# Substitutions in a nanobody against DNA polymerase V

The starting design is a nanobody modelled against DNA polymerase V from Enterobacterales, possibly a single domain of it.

Target sequence: MARRYEIYSAFSSAICYETPRGQTVRASDFVRELASFNHHWTLEEASEWIGRYQLSFRLYAEHPGGDKEFFLMNMGRVQRGG

Starting nanobody: QVQLQESGGGLVQPGGSLRLSCAASGRIPNIILMSWFRQAPGKEREFVAVALVLLGKTFYADSVQGRFTVSRDDAKNTVYLQMNSLKPEDTAVYYCAIKIQLGRTYKYTYWGQGTQVTVSS

Numbering runs sequentially along each chain, without an antibody scheme. The nanobody's CDR2 lies along the target helix bearing Tyr5, Tyr8 and Phe11 and reaches the following loop at Ile15 and Tyr17. CDR1 meets target Ser9, Ser12 and Tyr17, while CDR3 meets Ser13 and Tyr17.

Every structure and outcome here is a computed prediction, not a laboratory measurement. Each mutant carries substitutions in the nanobody and is compared with the baseline, the best design so far.

## Leucine 52 to isoleucine, leucine 55 to phenylalanine

Q: In CDR2, Leu52 rests against target Tyr8, and Leu55 against Phe11. Are these substitutions neutral for binding?

A: No, they are predicted to be very detrimental. Ile52 adds target Ser9 and Phe55 adds Tyr8 and Gln54, but binder Leu54 loses target Gln23 and Leu72. The new shapes may disturb their neighbour's fit.

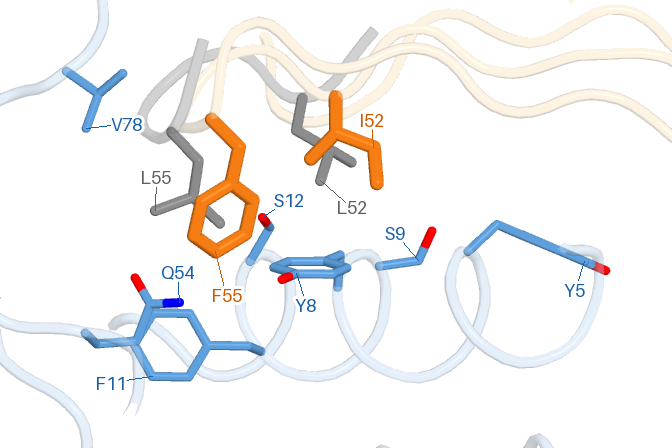
Leucine 52 to isoleucine and leucine 55 to phenylalanine, old side chains gray and new orange, with target residues including Tyr8 and Phe11 in blue. Each close-up shows one of several predicted models, with close polar atoms joined by dashes; a bond that most other predictions lack is treated as absent in the text.

## Leucine 52 to tyrosine, phenylalanine 59 to glycine

Q: Binder Leu52 touches target Tyr8, while Phe59, also in CDR2, covers Arg4, Tyr5 and Tyr8. Which binds more strongly, mutant or baseline?

A: The baseline, by prediction. Tyr52 hydrogen-bonds to the target's Tyr5 backbone, but Gly59 holds no lasting contact. Losing the ring's surface probably outweighs the new bond.

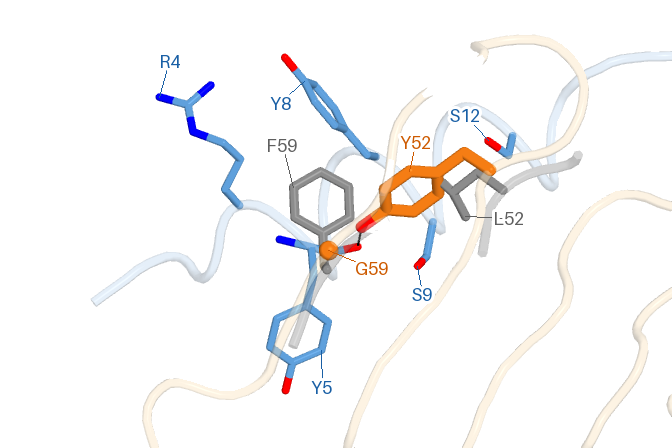
Leucine 52 to tyrosine and phenylalanine 59 to glycine, beside target Arg4, Tyr5 and Tyr8.

## Arginine 104 to lysine, lysine 107 to tryptophan

Q: In CDR3, Arg104 grazes target Cys16 and Lys107 leans on Ser13. How does this mutant fare against the baseline?

A: It is predicted to fare far worse. Lys104 stays marginal, and Trp107 leaves target Ser13 and only brushes Glu33. A bulky ring may suit this polar patch poorly.

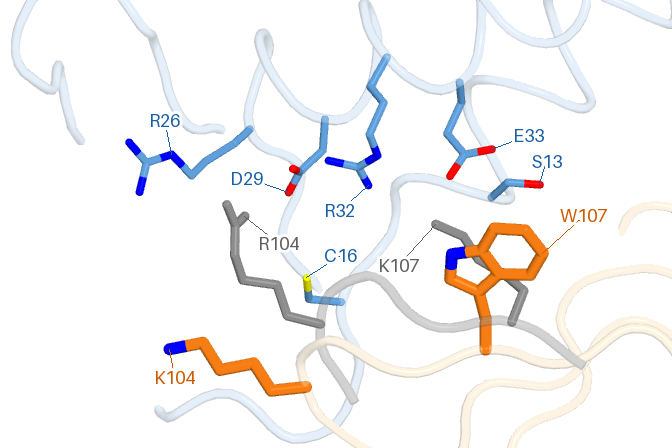
Arginine 104 to lysine and lysine 107 to tryptophan, near target Ser13, Cys16 and Glu33.

## Leucine 54 to asparagine, lysine 57 to phenylalanine

Q: In CDR2, Leu54 nestles among target Ile15, Tyr17, Gln23 and Leu72, and Lys57 lies against Tyr8. Does binding get better or worse?

A: Far worse, the prediction says. Phe57 keeps target Tyr8, but Asn54 abandons the largely hydrophobic patch to hydrogen-bond with Ser12, probably a poor trade for buried nonpolar surface.

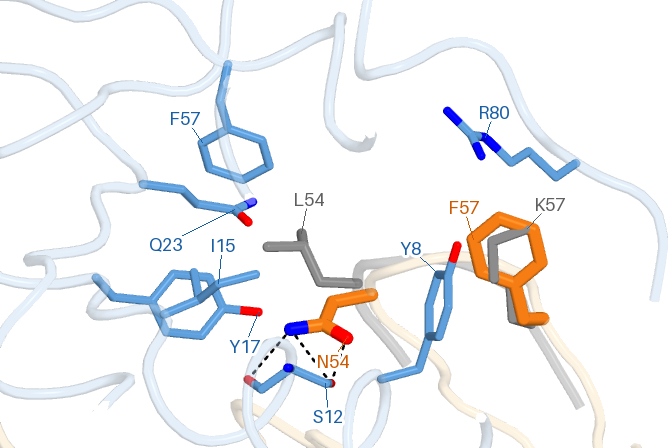
Leucine 54 to asparagine and lysine 57 to phenylalanine, with target Tyr8, Ser12 and Ile15.

## Leucine 55 to tyrosine, phenylalanine 59 to isoleucine

Q: Binder Leu55 meets target Phe11, and binder Phe59 spans Arg4, Tyr5 and Tyr8. Is changing them neutral?

A: No, predicted binding falls sharply. Tyr55 hydrogen-bonds to target Gln54, but Ile59 misses Arg4, and binder Lys57 loses target Tyr8. Either substitution could loosen the fit along the helix.

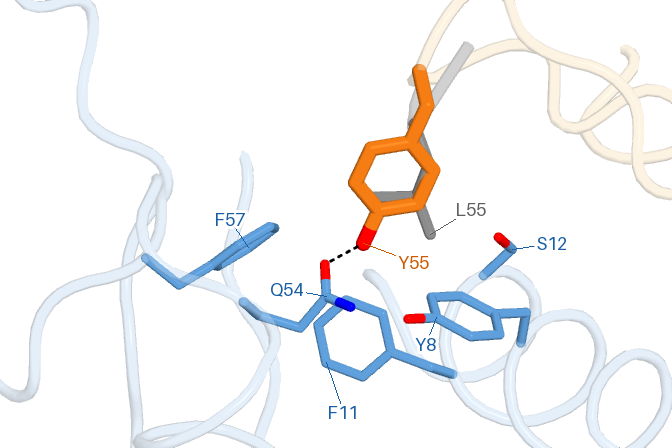
Leucine 55 to tyrosine, beside target Phe11 and Gln54.

## Leucine 52 to isoleucine, leucine 54 to phenylalanine

Q: Binder Leu52 contacts target Tyr8, and Leu54 occupies the patch around target Ile15 and Tyr17. Does mutant or baseline bind more strongly?

A: The baseline is expected to. Ile52 adds target Ser9, and Phe54 keeps its patch while adding target Phe57. The contacts alone do not explain the decline.

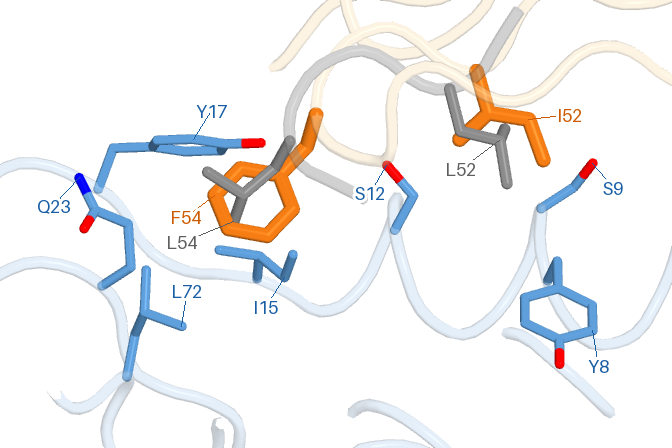
Leucine 52 to isoleucine and leucine 54 to phenylalanine, with target Tyr8, Ile15 and Tyr17.

## Leucine 33 to isoleucine, leucine 55 to threonine

Q: Leu33 in CDR1 touches target Ser9, and Leu55 in CDR2 touches Phe11. How does the mutant compare?

A: It fares far worse in the prediction. Ile33 adds target Ser12, whereas Thr55 loses Phe11 and scarcely reaches Gln54. Threonine is probably too short and polar to cover that aromatic ring.

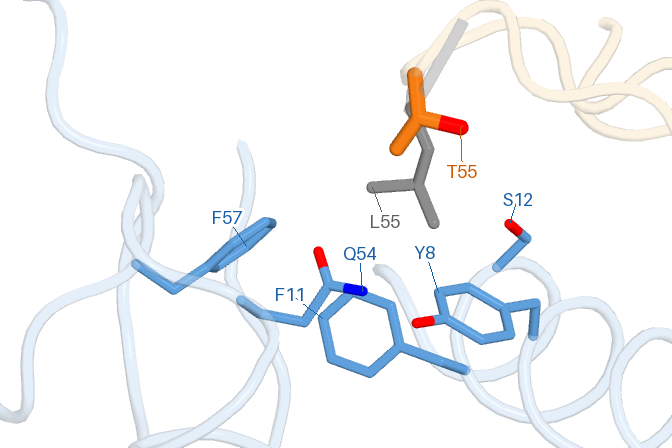
Leucine 55 to threonine, near target Phe11 and Gln54.

## Leucine 54 to valine, lysine 107 to arginine

Q: Binder Leu54 reaches target Ile15, Tyr17, Gln23 and Leu72, while binder Lys107 meets Ser13. Is binding better or worse after these substitutions?

A: Better, as computed, and this mutant becomes the baseline. Val54 retains only target Ile15 and Tyr17. Arg107 hydrogen-bonds to the target's Ser13 backbone despite the nearby positive charge of target Arg32, and binder Gln101 gains a bond to the Ile15 backbone. These bonds may help, although neither substitution can be credited alone.

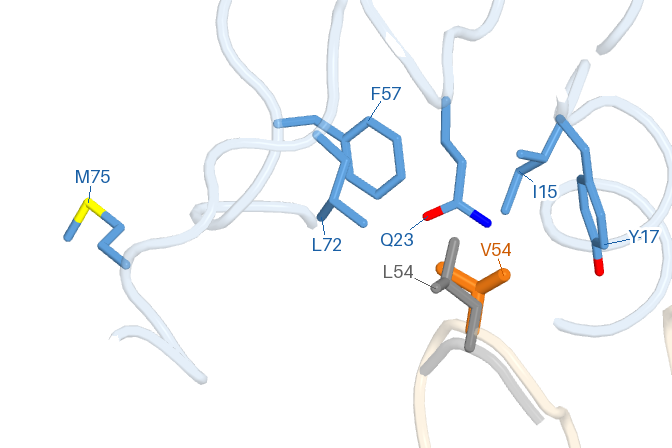
Leucine 54 to valine, beside target Ile15 and Tyr17.

## Phenylalanine 59 to serine, arginine 107 to lysine

Q: Binder Phe59 covers target Arg4, Tyr5 and Tyr8, and Arg107 bonds to the target's Ser13 backbone. Is this pair of substitutions neutral?

A: No, it is predicted to be strongly detrimental. Lys107 keeps the bond and forms a salt bridge with target Glu33, but Ser59 retains only Tyr5. Binder Leu55 and Lys57 also lose target Tyr8, suggesting that uncovering this ring is costly.

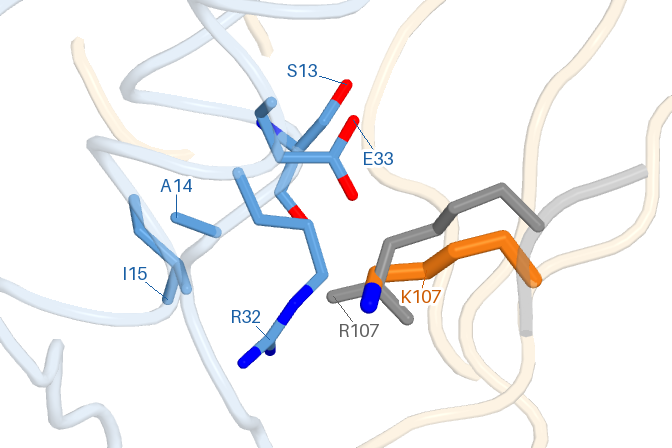
Arginine 107 to lysine, with target Ser13 and Glu33.

## Leucine 33 to methionine, leucine 52 to tyrosine

Q: Binder Leu33 and Leu52 sit against target Ser9 and Tyr8, respectively. Which ranks higher for binding, mutant or baseline?

A: The baseline is modelled as stronger. Met33 keeps target Ser9, and Tyr52 adds hydrogen bonds to Tyr5 and Ser9, while binder Leu55 loses target Gln54. The larger ring may nudge CDR2 out of place.

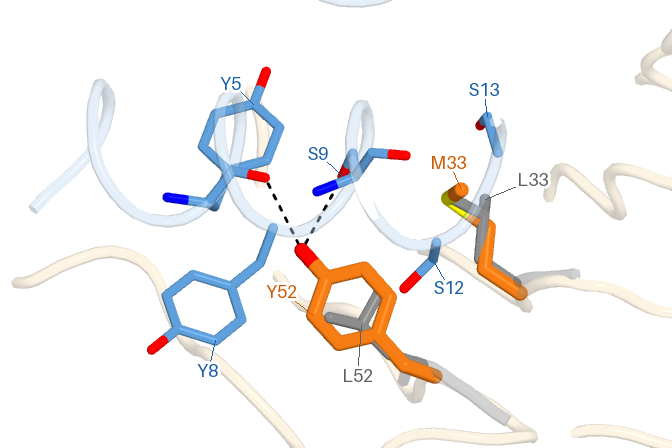
Leucine 33 to methionine and leucine 52 to tyrosine, near target Tyr5, Tyr8 and Ser9.

## Isoleucine 31 to valine, lysine 99 to arginine

Q: The backbone of Ile31 in CDR1 hydrogen-bonds to target Tyr17. Lys99 in CDR3 bonds to target Ser13 and pairs with Glu33. How does the mutant fare?

A: About equally, by prediction, so the baseline stays. Val31 keeps the backbone bond, which needs no particular side chain. Arg99 loses the bond to target Ser13 but preserves the salt bridge, perhaps the more important interaction.

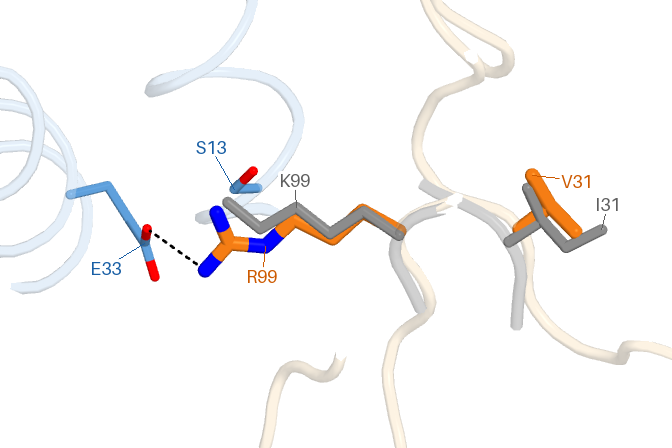
Isoleucine 31 to valine and lysine 99 to arginine, with target Ser13 and Glu33.

## Leucine 55 to phenylalanine, glutamine 101 to arginine

Q: Binder Leu55 now touches target Tyr8, Phe11 and Gln54. Gln101 in CDR3 bonds to the target backbone at Ile15 and Tyr17. Does binding improve or worsen?

A: It is expected to worsen greatly, and the nanobody shifts position. Phe55 keeps only target Phe11, and Arg101 touches Tyr17 without the backbone bonds. Binder Arg104 loses its salt bridge to target Asp29. Either larger side chain could force the shift.

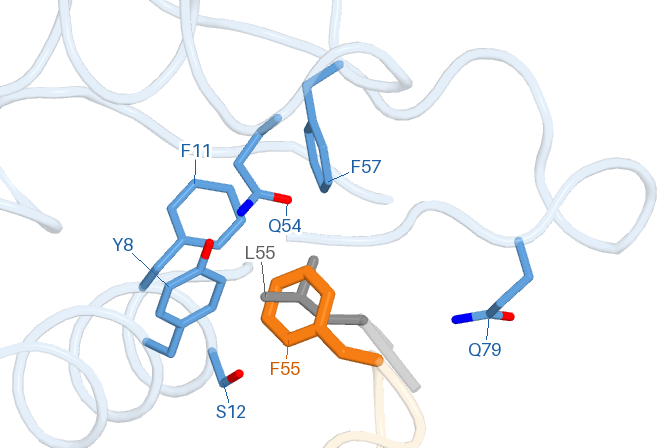
Leucine 55 to phenylalanine, beside target Tyr8, Phe11 and Gln54.

## Phenylalanine 59 to tyrosine, arginine 107 to tyrosine

Q: Binder Phe59 lies across target Arg4, Tyr5 and Tyr8, and Arg107 holds the target's Ser13 backbone. Are tyrosines here neutral?

A: No, computed binding is far weaker. Tyr107 keeps the bond and adds one to target Glu33, but Tyr59 retains only Tyr8. Even an added hydroxyl may unseat the ring at 59, though losing the arginine could also matter.

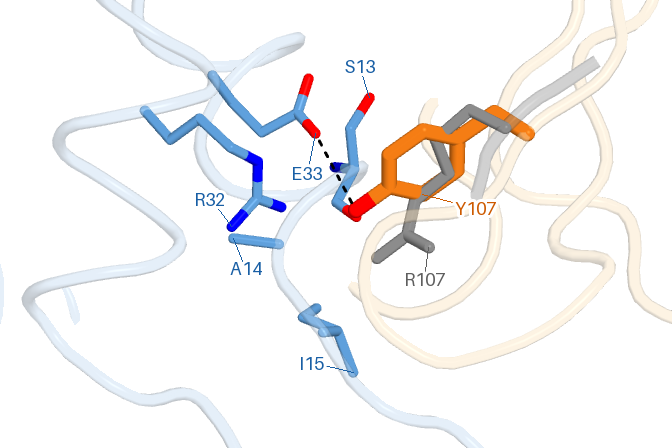
Arginine 107 to tyrosine, near target Ser13 and Glu33.

## Valine 54 to histidine, arginine 107 to glutamine

Q: Binder Val54 contacts target Ile15 and Tyr17, while binder Arg107 bonds to Ser13 near Arg32. Which binds more strongly, mutant or baseline?

A: The prediction favors the baseline. Gln107 removes the like-charge pairing and bonds to target Ser13 and Glu33, yet His54 loses Ile15. A polar ring may fit this patch less well than valine.

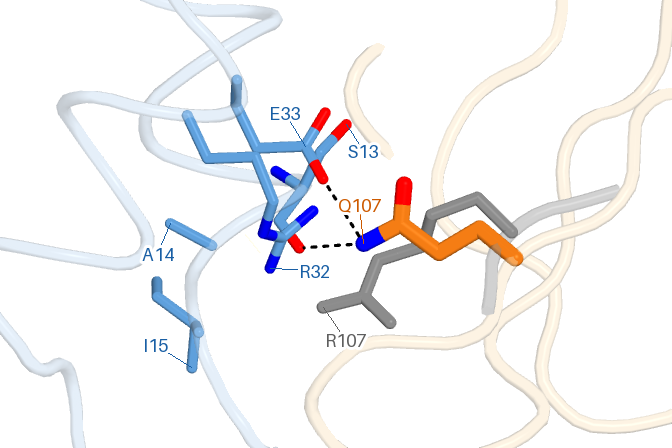
Arginine 107 to glutamine, with target Ser13, Arg32 and Glu33.

## Leucine 55 to tyrosine, threonine 105 to aspartate

Q: Binder Leu55 sits among target Tyr8, Phe11 and Gln54, and Thr105 in CDR3 skims target Arg32. How does this mutant do?

A: Far worse, as modelled. Asp105 finds no stable partner, despite the charge on target Arg32. Tyr55 leaves target Tyr8 and reaches Ile15 and Phe57, while binder Ile31 loses its bond to target Tyr17. Bulk at 55 plausibly disturbs the fit.

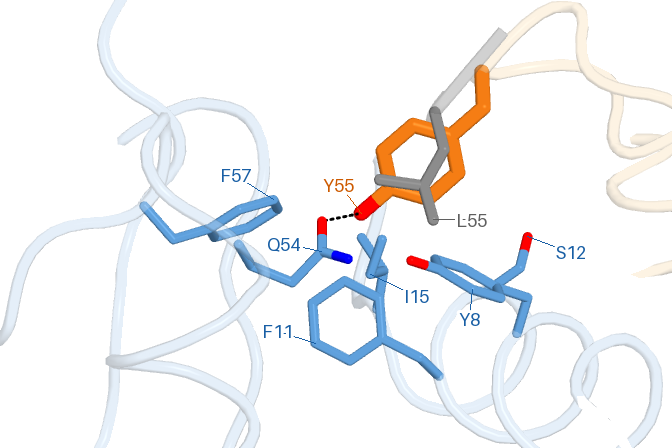
Leucine 55 to tyrosine, beside target Phe11, Ile15 and Phe57.

## Leucine 52 to phenylalanine, lysine 99 to asparagine

Q: Binder Leu52 touches target Tyr8, and binder Lys99 engages Ser13 and Glu33. Does binding get better or worse?

A: Much worse, by prediction. Phe52 spreads over more of the target helix, but binder Leu33 loses target Ser9, and Asn99 makes no lasting contact. The missing salt bridge is a likely cost, perhaps alongside crowding at 52.

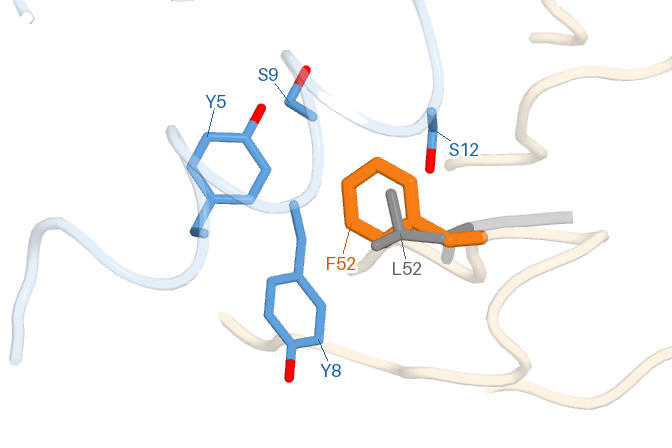
Leucine 52 to phenylalanine, with target Tyr5, Tyr8, Ser9 and Ser12.

## Valine 54 to arginine, lysine 57 to valine

Q: Binder Val54 meets target Ile15 and Tyr17, and binder Lys57 flanks Tyr8. Are these substitutions neutral?

A: No, they are expected to be very harmful. Arg54 exchanges packing against target Ile15 for a bond to its backbone, and Val57 falls away from Tyr8. Both probably sacrifice useful nonpolar contact.

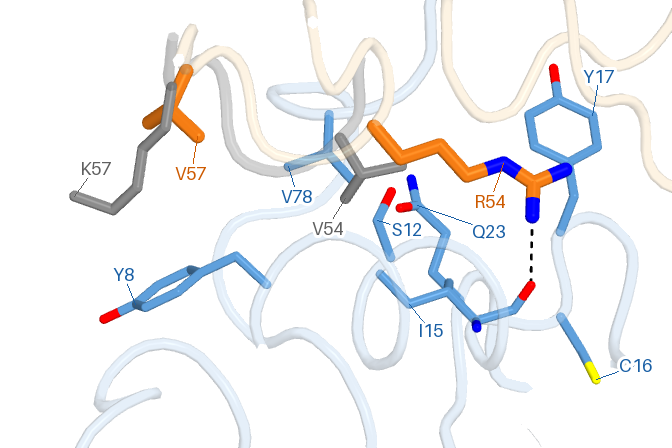
Valine 54 to arginine and lysine 57 to valine, near target Tyr8, Ile15 and Tyr17.

## Isoleucine 32 to leucine, leucine 33 to tyrosine

Q: In CDR1, Ile32 rests on target Ser12 and Ser13, and Leu33 on Ser9. Does mutant or baseline bind more strongly?

A: The mutant is predicted to be stronger and becomes the baseline. Leu32 touches target Ser13, Ile15 and Tyr17, while Tyr33 stays on Ser9. Binder Thr105 and Arg107 gain hydrogen bonds to target Arg32 and Ala14, respectively. Leucine's shape may reach the hydrophobic loop better, but the tyrosine could contribute too.

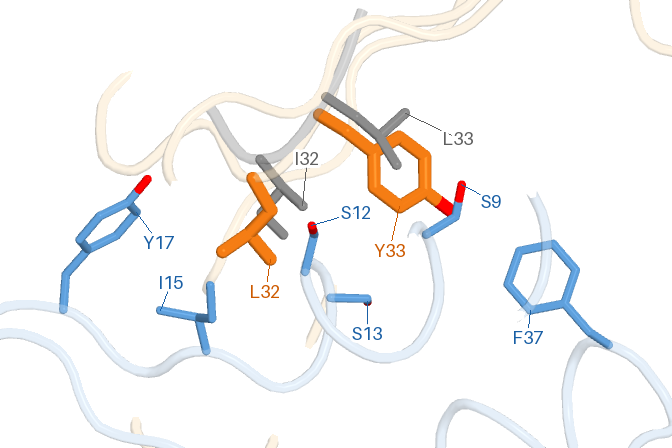
Isoleucine 32 to leucine and leucine 33 to tyrosine, with target Ser9, Ile15 and Tyr17.

## Leucine 32 to valine, leucine 52 to alanine

Q: Binder Leu32 contacts target Ser13, Ile15 and Tyr17, and binder Leu52 now covers Tyr8, Ser9 and Ser12. How does the mutant fare?

A: Far worse, as computed. Val32 retreats to target Ser12 and Ser13, and Ala52 hardly reaches the helix. Both side chains seem too short to fill the space the leucines occupy.

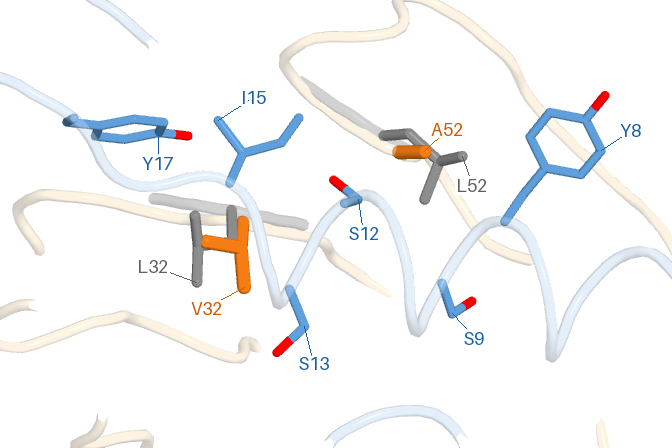
Leucine 32 to valine and leucine 52 to alanine, beside target Tyr8, Ser12 and Ile15.

## What this target wants from a binder

The best design carries isoleucine 32 to leucine, leucine 33 to tyrosine, leucine 54 to valine and lysine 107 to arginine. It is predicted to bind far better than the start, with a confidently modelled interface.

Final nanobody: QVQLQESGGGLVQPGGSLRLSCAASGRIPNILYMSWFRQAPGKEREFVAVALVVLGKTFYADSVQGRFTVSRDDAKNTVYLQMNSLKPEDTAVYYCAIKIQLGRTYRYTYWGQGTQVTVSS

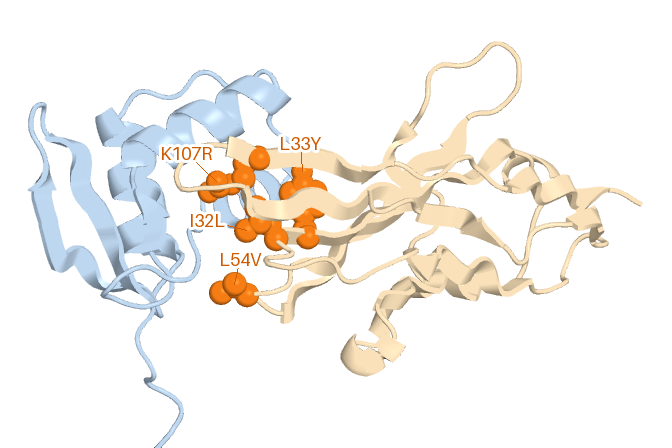
The whole final complex, with the target pale blue, the binder pale orange and side chains that differ from the start as orange spheres.

Because substitutions come in pairs, preferences at single positions are inferences. Along the target helix, the predictions favor keeping binder Leu52, Leu55 and Phe59, which surround target Tyr8 together with binder Lys57. Every mutant that changes one of these ranks lower, and far lower whenever Leu55 is replaced. Against target Ile15 and Tyr17, they favor aliphatic side chains, leucine at binder position 32 and valine at 54, with Tyr33 alongside on target Ser9.

In CDR3, the predictions favor polar side chains: a positive charge at 99 for target Glu33, and glutamine at 101 and arginine at 107 for hydrogen bonds to the target backbone. They disfavor aromatic rings at binder positions 52, 54, 55 and 107, polar residues at 54, and small ones at 52, 55 and 59. Above all, they disfavor gaining a hydrogen bond at the expense of close hydrophobic packing.